The target is an HTH cro/C1-type domain-containing protein.

Target sequence: MITVNLDVLLAERKMTSKTLAQRIGITPANLSILKTGKARGIRFETLAKLCHELNCQPGDILEYQEDDSNALQ

Starting antibody Fv, with each chain numbered sequentially: VH: EVQLVQSGAEVKKPGESLKISCKGSGYIFTNSHIGWVRQMPGKGLEWMGDINPYFLSKYYSEKFKVQVTISADKSISTAYLQWSSLKASDTAMYYCARNSKQNGNGFAYWGQGTLVTVSS VL: DIVMTQTPLSLSVTPGQPASISCRSSQSLQDKKGNRRLHWYLQKPGQSPQLLIYEASNRFEGVPDRFSGSGSGTDFTLKISRVEAEDVGVYYCMQYLLFPITFGQGTKVEIK

This is the structural model for those sequences.
Amino acid sequence: MITVNLDVLLAERKMTSKTLAQRIGITPANLSILKTGKARGIRFETLAKLCHELNCQPGDILEYQEDDSNALQ
Amino acid sequence: EVQLVQSGAEVKKPGESLKISCKGSGYIFTNSHIGWVRQMPGKGLEWMGDINPYFLSKYYSEKFKVQVTISADKSISTAYLQWSSLKASDTAMYYCARNSKQNGNGFAYWGQGTLVTVSS
Amino acid sequence: DIVMTQTPLSLSVTPGQPASISCRSSQSLQDKKGNRRLHWYLQKPGQSPQLLIYEASNRFEGVPDRFSGSGSGTDFTLKISRVEAEDVGVYYCMQYLLFPITFGQGTKVEIK
């Protein structure tokens, strides 16, 4: 599954999710949906705004997790 | 060619205000964060803060948060560092630098520096 | 705050000989993906700093290949394989992992 790693980036910059939402012009509710993994997708425009403000690459925000591995759990 | 050109040297008295500038050219100014770095006489480099000129969002080192104001004017591709009341301890060289995401957020390009001297 | 400690603080090198500068951080500079958020700068006498090495080991454009960077975690090294007169100045390491961004104290490199 795709996970969204905004909490780490926000902590590194000493920024709240509310502040990030205000800076890039999206609602705190929409950012919360994205941050909690409940979003069905992300627009490239929104991803670009996040990368621009957080000074990072898309791969710092999005990560593929291999949950259906044959590994023993 | 990417260039950051800073305003000229300043000689000031304690209590005076000052605004120094950093003009970027050779790239899209709003695409990159600009950092401000202080170097006191004979000392090392200190990060003061960054600005994202696209959203005008600011990031301050706690040490400098109440001492200076960082701002930008996108229409003239210029970032600013500003004091409302200078102190003798503000005597230093001040650099602006362009953050480069392609270089791991290293400061790839630097202005020439602005020497600020504060004395009676 | 991440504390960056450079050793030595001063280095006197015979022309043509190697030089090595250490930078140690108070915590790991590797992000979640393993990227090393450590950069090296040179400030030549009377000049602005210039980027030499980014992300521990990548030379910035135009930097001679006698400069190399290595390390991981909390320990990083800048090496100059053969020091030239133009390499004189103060070398700084910098971390860009956690705010506030912090520099090492600097290592002054001189010829002689």

All structures and binding effects here are computer predictions, not measurements.

## Trial 1: heavy 52, light 99

With heavy Asn52Ser and light Phe99Tyr, predicted affinity falls, so the starting design stays. Heavy Asn52 hydrogen-bonds to target His52 and Glu53, which the shorter serine hardly reaches. Light Tyr99 keeps the phenylalanine's backbone bond to target Glu12 and its packing against Arg13. The lost bonds point toward the serine, though neither change is tested alone.

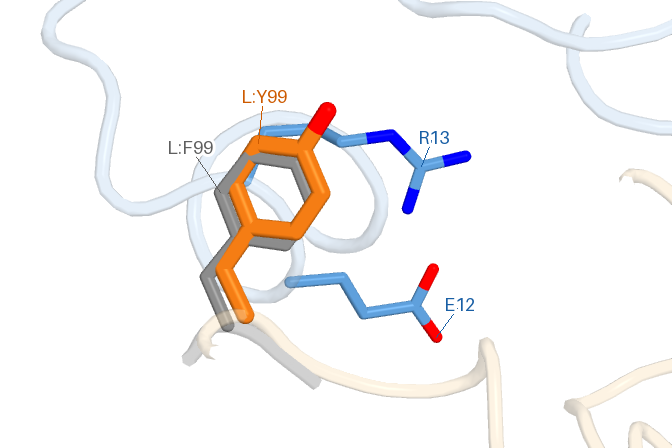
Light Phe99Tyr beside target Glu12 and Arg13, with the old side chain gray, the new one orange and target residues blue. In every panel, a dashed line is a polar contact in that particular model; only those that persist from model to model count as bonds in the text.

## Trial 2: heavy 55, light 98

Heavy Phe55Tyr with light Leu98Tyr is predicted to bind far worse. Heavy Phe55 lies against target Arg23, Ile24, Lys49 and Glu53, and light Leu98 against target Glu12. An added hydroxyl or a bulkier side chain may crowd these sites, but the model cannot place the variant reliably, so the cause is uncertain.

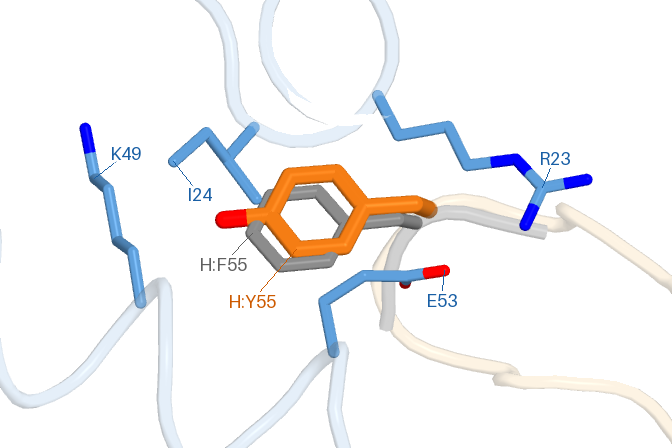
Heavy Phe55Tyr overlaid on the earlier pose, with target Arg23, Ile24, Lys49 and Glu53.

## Trial 3: heavy 59

The single change heavy Tyr59Lys is predicted to be very harmful. The tyrosine rests against target Met15 and hydrogen-bonds to Arg23 and Glu53; with lysine, no dependable complex emerges. A flexible, charged chain probably cannot replace the ring's broad packing surface, and target Arg23 may repel it.

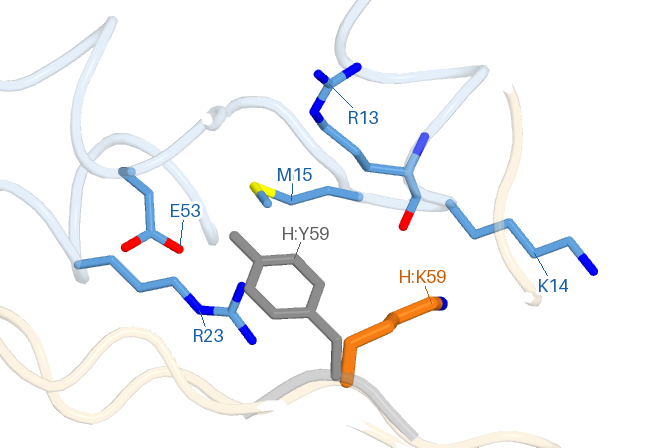
Heavy Tyr59Lys overlaid on the earlier pose, near target Met15, Arg23 and Glu53.

## Trial 4: heavy 102, light 99

Combining heavy Gln102Arg and light Phe99Tyr makes binding less likely, by the model. Neither residue at heavy 102 holds a lasting contact, and light 99 meets target Glu12 and Arg13 as before, so the contacts do not explain the loss. Light Phe99Tyr now appears in two losing pairs, which weakens the case against the serine in trial 1.

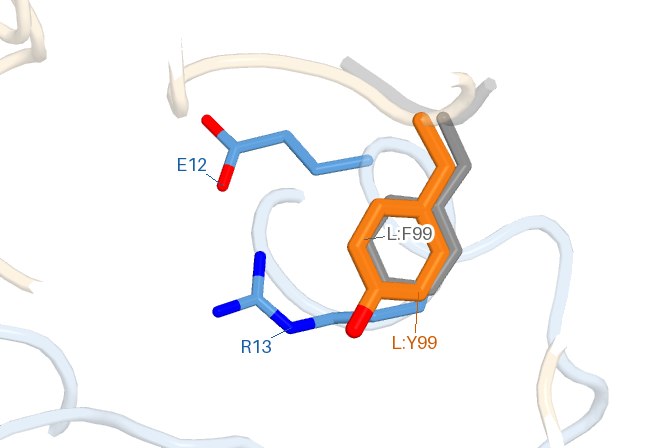
Light Phe99Tyr with target Glu12 and Arg13.

## Trial 5: heavy 57, light 98

Predicted affinity falls sharply with heavy Ser57Tyr and light Leu98Lys. The small heavy Ser57 fits against target Arg23 and hydrogen-bonds to Glu53, where a ring may lack room. Lysine at light 98 replaces a nonpolar contact with target Glu12. The variant's placement is uncertain, and either change could be responsible.

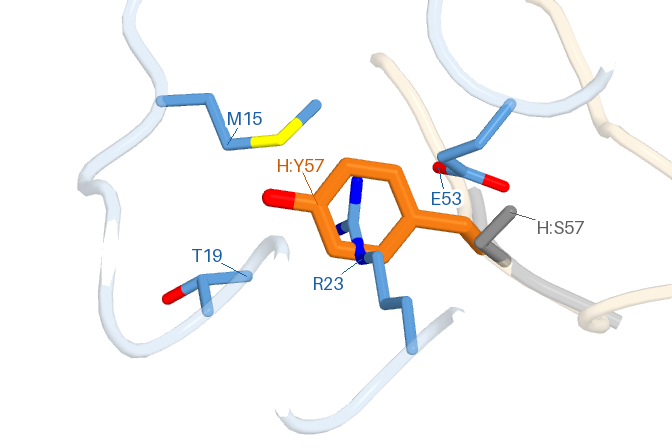
Heavy Ser57Tyr overlaid on the earlier pose, with target Met15, Thr19, Arg23 and Glu53.

## Trial 6: heavy 99, light 33

Heavy Asn99Thr and light Lys33Arg together are predicted to bind much worse. Heavy Asn99 hydrogen-bonds to target Asn55, and light Lys33 to the backbone of target Gly59. The short, branched threonine may fail to reach its partner, but there is no trustworthy structure in which to check this.

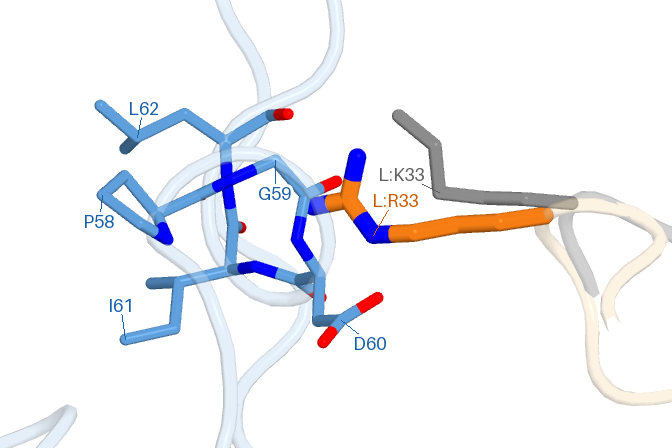
Light Lys33Arg overlaid on the earlier pose, along target Pro58 to Leu62.

## Trial 7: heavy 59, light 33

With heavy Tyr59Trp and light Lys33Arg, predicted affinity rises, and this becomes the best design so far. Heavy Trp59 gives up the tyrosine's hydrogen bonds to target Arg23 and Glu53, but packs against Met15 and Glu53 and bonds to the Arg13 backbone. Taken with trial 3, this suggests that an aromatic surface matters more here than the hydroxyl.

Light Arg33 keeps the bond to target Gly59 and adds a salt bridge to Asp60. Either change may supply the gain. Since arginine is tolerated here, threonine becomes the likelier culprit in trial 6.

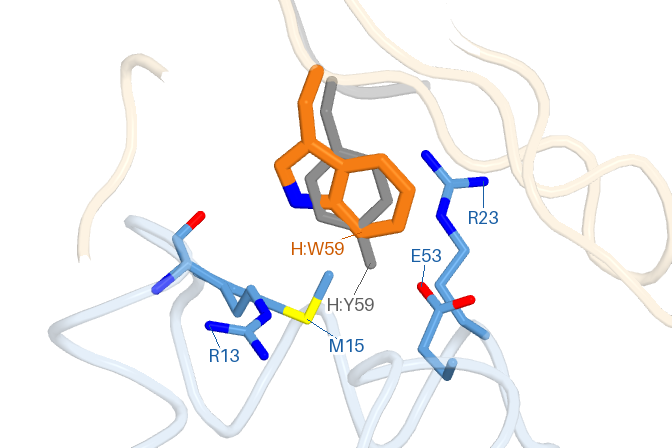
Heavy Tyr59Trp among target Arg13, Met15, Arg23 and Glu53.

## Trial 8: heavy 54, light 100

By the model, heavy Tyr54His with light Pro100Gly is far less likely to bind. Heavy Tyr54 leans on target His52, while light Pro100 only grazes target Lys14. A smaller ring may pack less well, and glycine may loosen a loop that proline stiffens. Both ideas remain guesses, because the variant has no well-defined binding position.

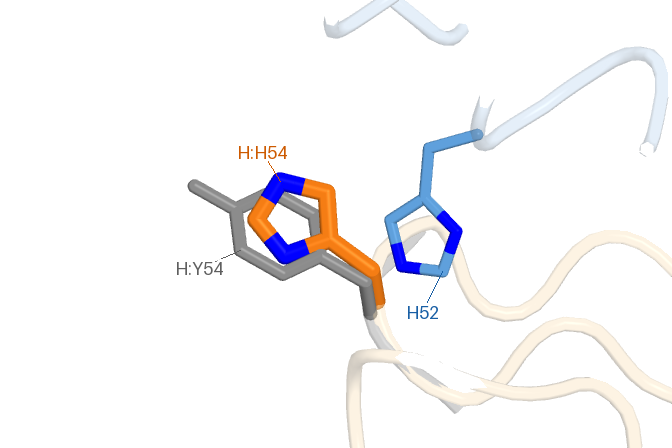
Heavy Tyr54His overlaid on the earlier pose, beside target His52.

## Trial 9: light 35

Light Asn35Ser is predicted to be harmless but brings no clear gain, and it is not kept. The asparagine only brushes target Asp60, and the serine makes no lasting contact. This side chain apparently contributes little.

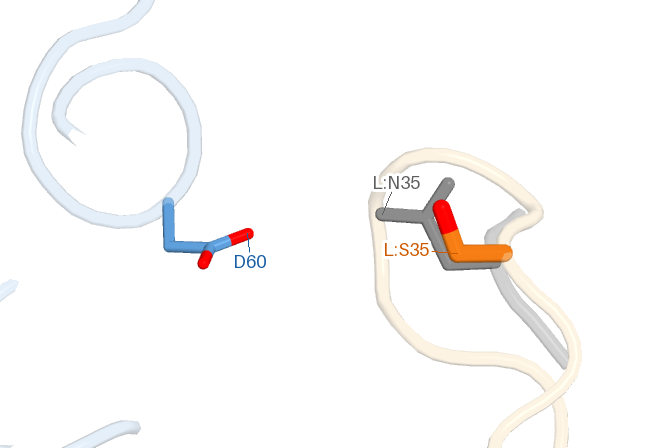
Light Asn35Ser near target Asp60.

## Trial 10: light 32 and 98

Light Lys32His with light Leu98Ile is predicted to bind better, and both changes are carried forward. Where light Lys32 packs only against target Asn5, histidine also reaches Val8, Leu9 and Asp60 and hydrogen-bonds to the Asp60 backbone. A compact ring with polar nitrogens seems suited to this partly nonpolar patch. Light Ile98 touches target Glu12 more lightly than leucine does. The contacts suggest that histidine supplies the gain, but the pair cannot establish it.

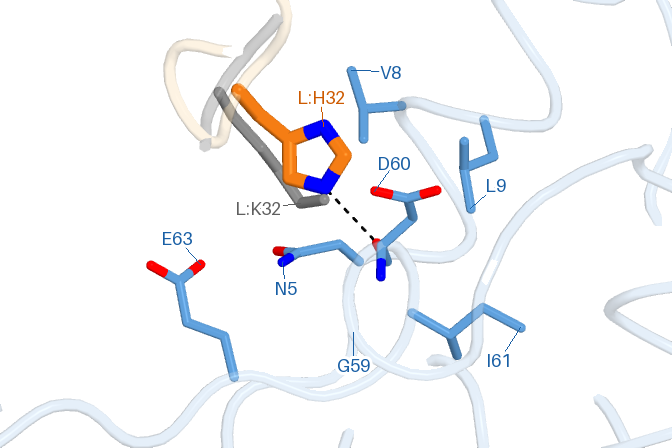
Light Lys32His among target Asn5, Val8, Leu9 and Asp60.

## Trial 11: light 96 and 97

The pair light Tyr96Ile and light Leu97Gly is predicted to be harmful. Isoleucine cannot reproduce the tyrosine's hydrogen bond to target Asn55. Light 97 skims target Glu12 and Arg13 either way, but nearby light Phe99 loses a backbone bond to target Lys14. Both the missing hydroxyl and a more flexible loop could contribute.

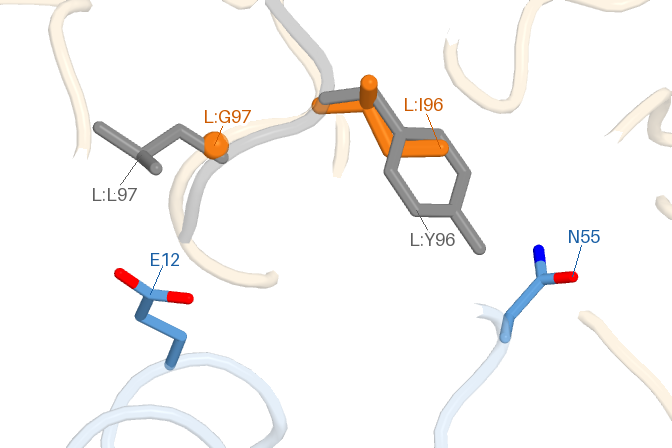
Light Tyr96Ile and light Leu97Gly with target Glu12 and Asn55.

## Trial 12: heavy 99, light 33

Heavy Asn99Gln and light Arg33Lys leave predicted affinity about level, so the best design so far stands. Glutamine retains an amide and the hydrogen bond to target Asn55. Light Lys33 keeps the backbone bond to target Gly59, loses the Asp60 salt bridge and touches Glu63. That bridge may be dispensable, unless the two changes offset each other.

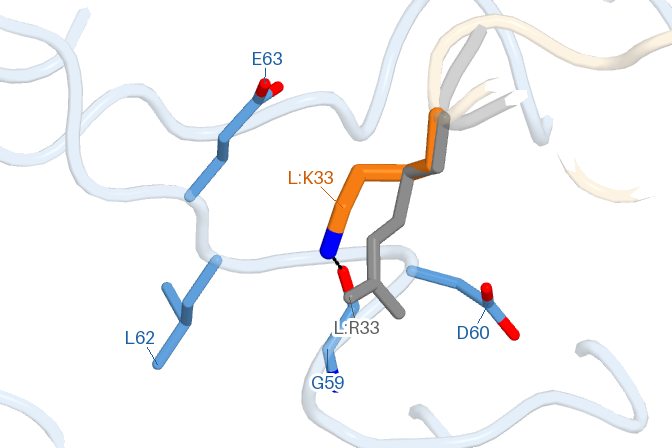
Light Arg33Lys with target Gly59, Asp60, Leu62 and Glu63.

## Trial 13: heavy 99

On its own, heavy Asn99Asp is predicted to be helpful, and it joins the best design so far. Aspartate keeps the side-chain hydrogen bond to target Asn55 and adds one through its own backbone, while the backbone of heavy Lys101 gains a bond to target Gln57. A carboxylate is a strong acceptor for an amide and may settle this loop into a better fit. The gain comes even though light Arg37 loses its salt bridge to target Asp60 and now sits near the positive target Arg13.

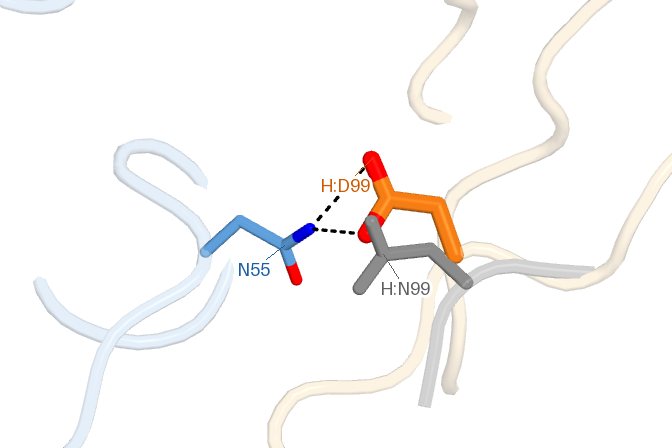
Heavy Asn99Asp beside target Asn55.

## Trial 14: heavy 52, light 98

With heavy Asn52Arg and light Ile98Tyr, predicted affinity falls steeply. Heavy Asn52 bonds to the side chain of target Glu53; arginine bonds to its backbone instead and brings positive charge close to target Arg23. Heavy Thr30, Trp59 and Asp99 each lose a contact, and new ones, including light Tyr98 against target Glu12, do not compensate. Repulsion and crowding by the arginine are plausible, though tyrosine at light 98 also features in trial 2.

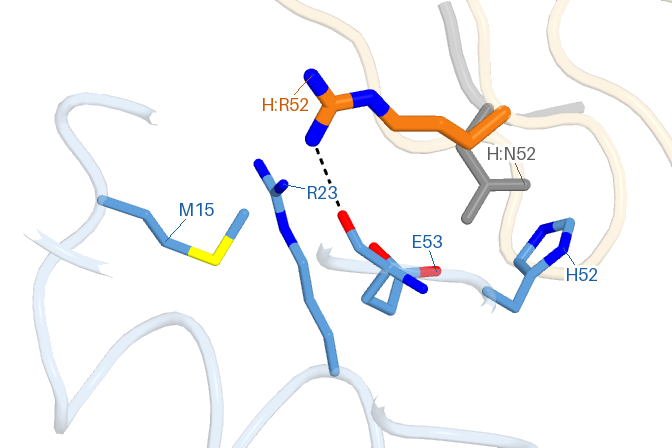
Heavy Asn52Arg with target Met15, Arg23, His52 and Glu53.

## Trial 15: heavy 30 and 54

Heavy Thr30Asn with heavy Tyr54Asn is predicted to bind far worse. Both original residues hold target His52, the threonine through its backbone and the tyrosine with its ring. Neither asparagine keeps a steady contact, and the antibody shifts, losing hydrogen bonds from heavy His33 and Asn52. As in trial 8, removing the large ring may be costly, though that change is never isolated.

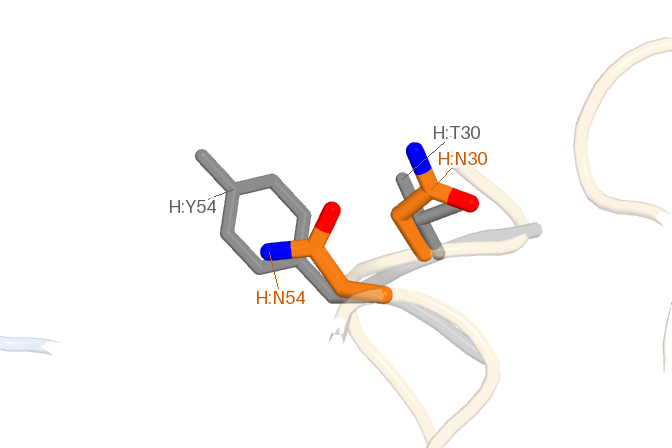
Heavy Thr30Asn and heavy Tyr54Asn, with the old binder overlaid on the new pose.

## What this target wants

The overall best design comes from trial 13 and is predicted to bind far better than the start, with a confidently modelled interface. It carries heavy Tyr59Trp and Asn99Asp, and light Lys32His, Lys33Arg and Leu98Ile.

Final sequence: VH: EVQLVQSGAEVKKPGESLKISCKGSGYIFTNSHIGWVRQMPGKGLEWMGDINPYFLSKWYSEKFKVQVTISADKSISTAYLQWSSLKASDTAMYYCARDSKQNGNGFAYWGQGTLVTVSS VL: DIVMTQTPLSLSVTPGQPASISCRSSQSLQDHRGNRRLHWYLQKPGQSPQLLIYEASNRFEGVPDRFSGSGSGTDFTLKISRVEAEDVGVYYCMQYLIFPITFGQGTKVEIK

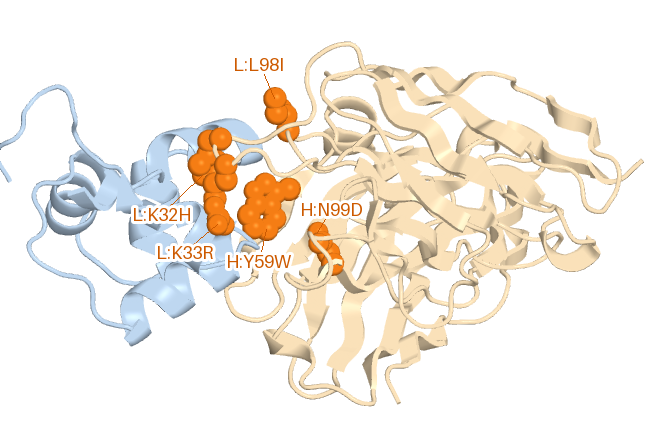
The final complex, with the target pale blue, the binder pale orange and side chains that differ from the start as orange spheres.

The predictions favor aromatic rings at heavy 54, 55 and 59, covering target His52, the Ile24 patch and Met15 respectively. Beside them, small polar residues at heavy 52 and 57 hydrogen-bond to target Glu53. Target Asn55 draws a network of hydrogen bonds from light Tyr96 and heavy Lys101, Asn105 and Asp99, the last being the only improvement shown by a single change.

On the light chain, the favored design has histidine at 32 against target Asn5, Val8 and Asp60, a long basic residue at 33 reaching the target Gly59 backbone, an aliphatic residue at 98, and phenylalanine at 99 against target Arg13.

The predictions most directly disfavor lysine at heavy 59. Paired changes also caution against bulk or positive charge near target Arg23, smaller residues at heavy 54, threonine at heavy 99, and losing light Tyr96. The same qualified warning applies to glycine at light 97 or 100, and to tyrosine at heavy 55, light 98 or light 99.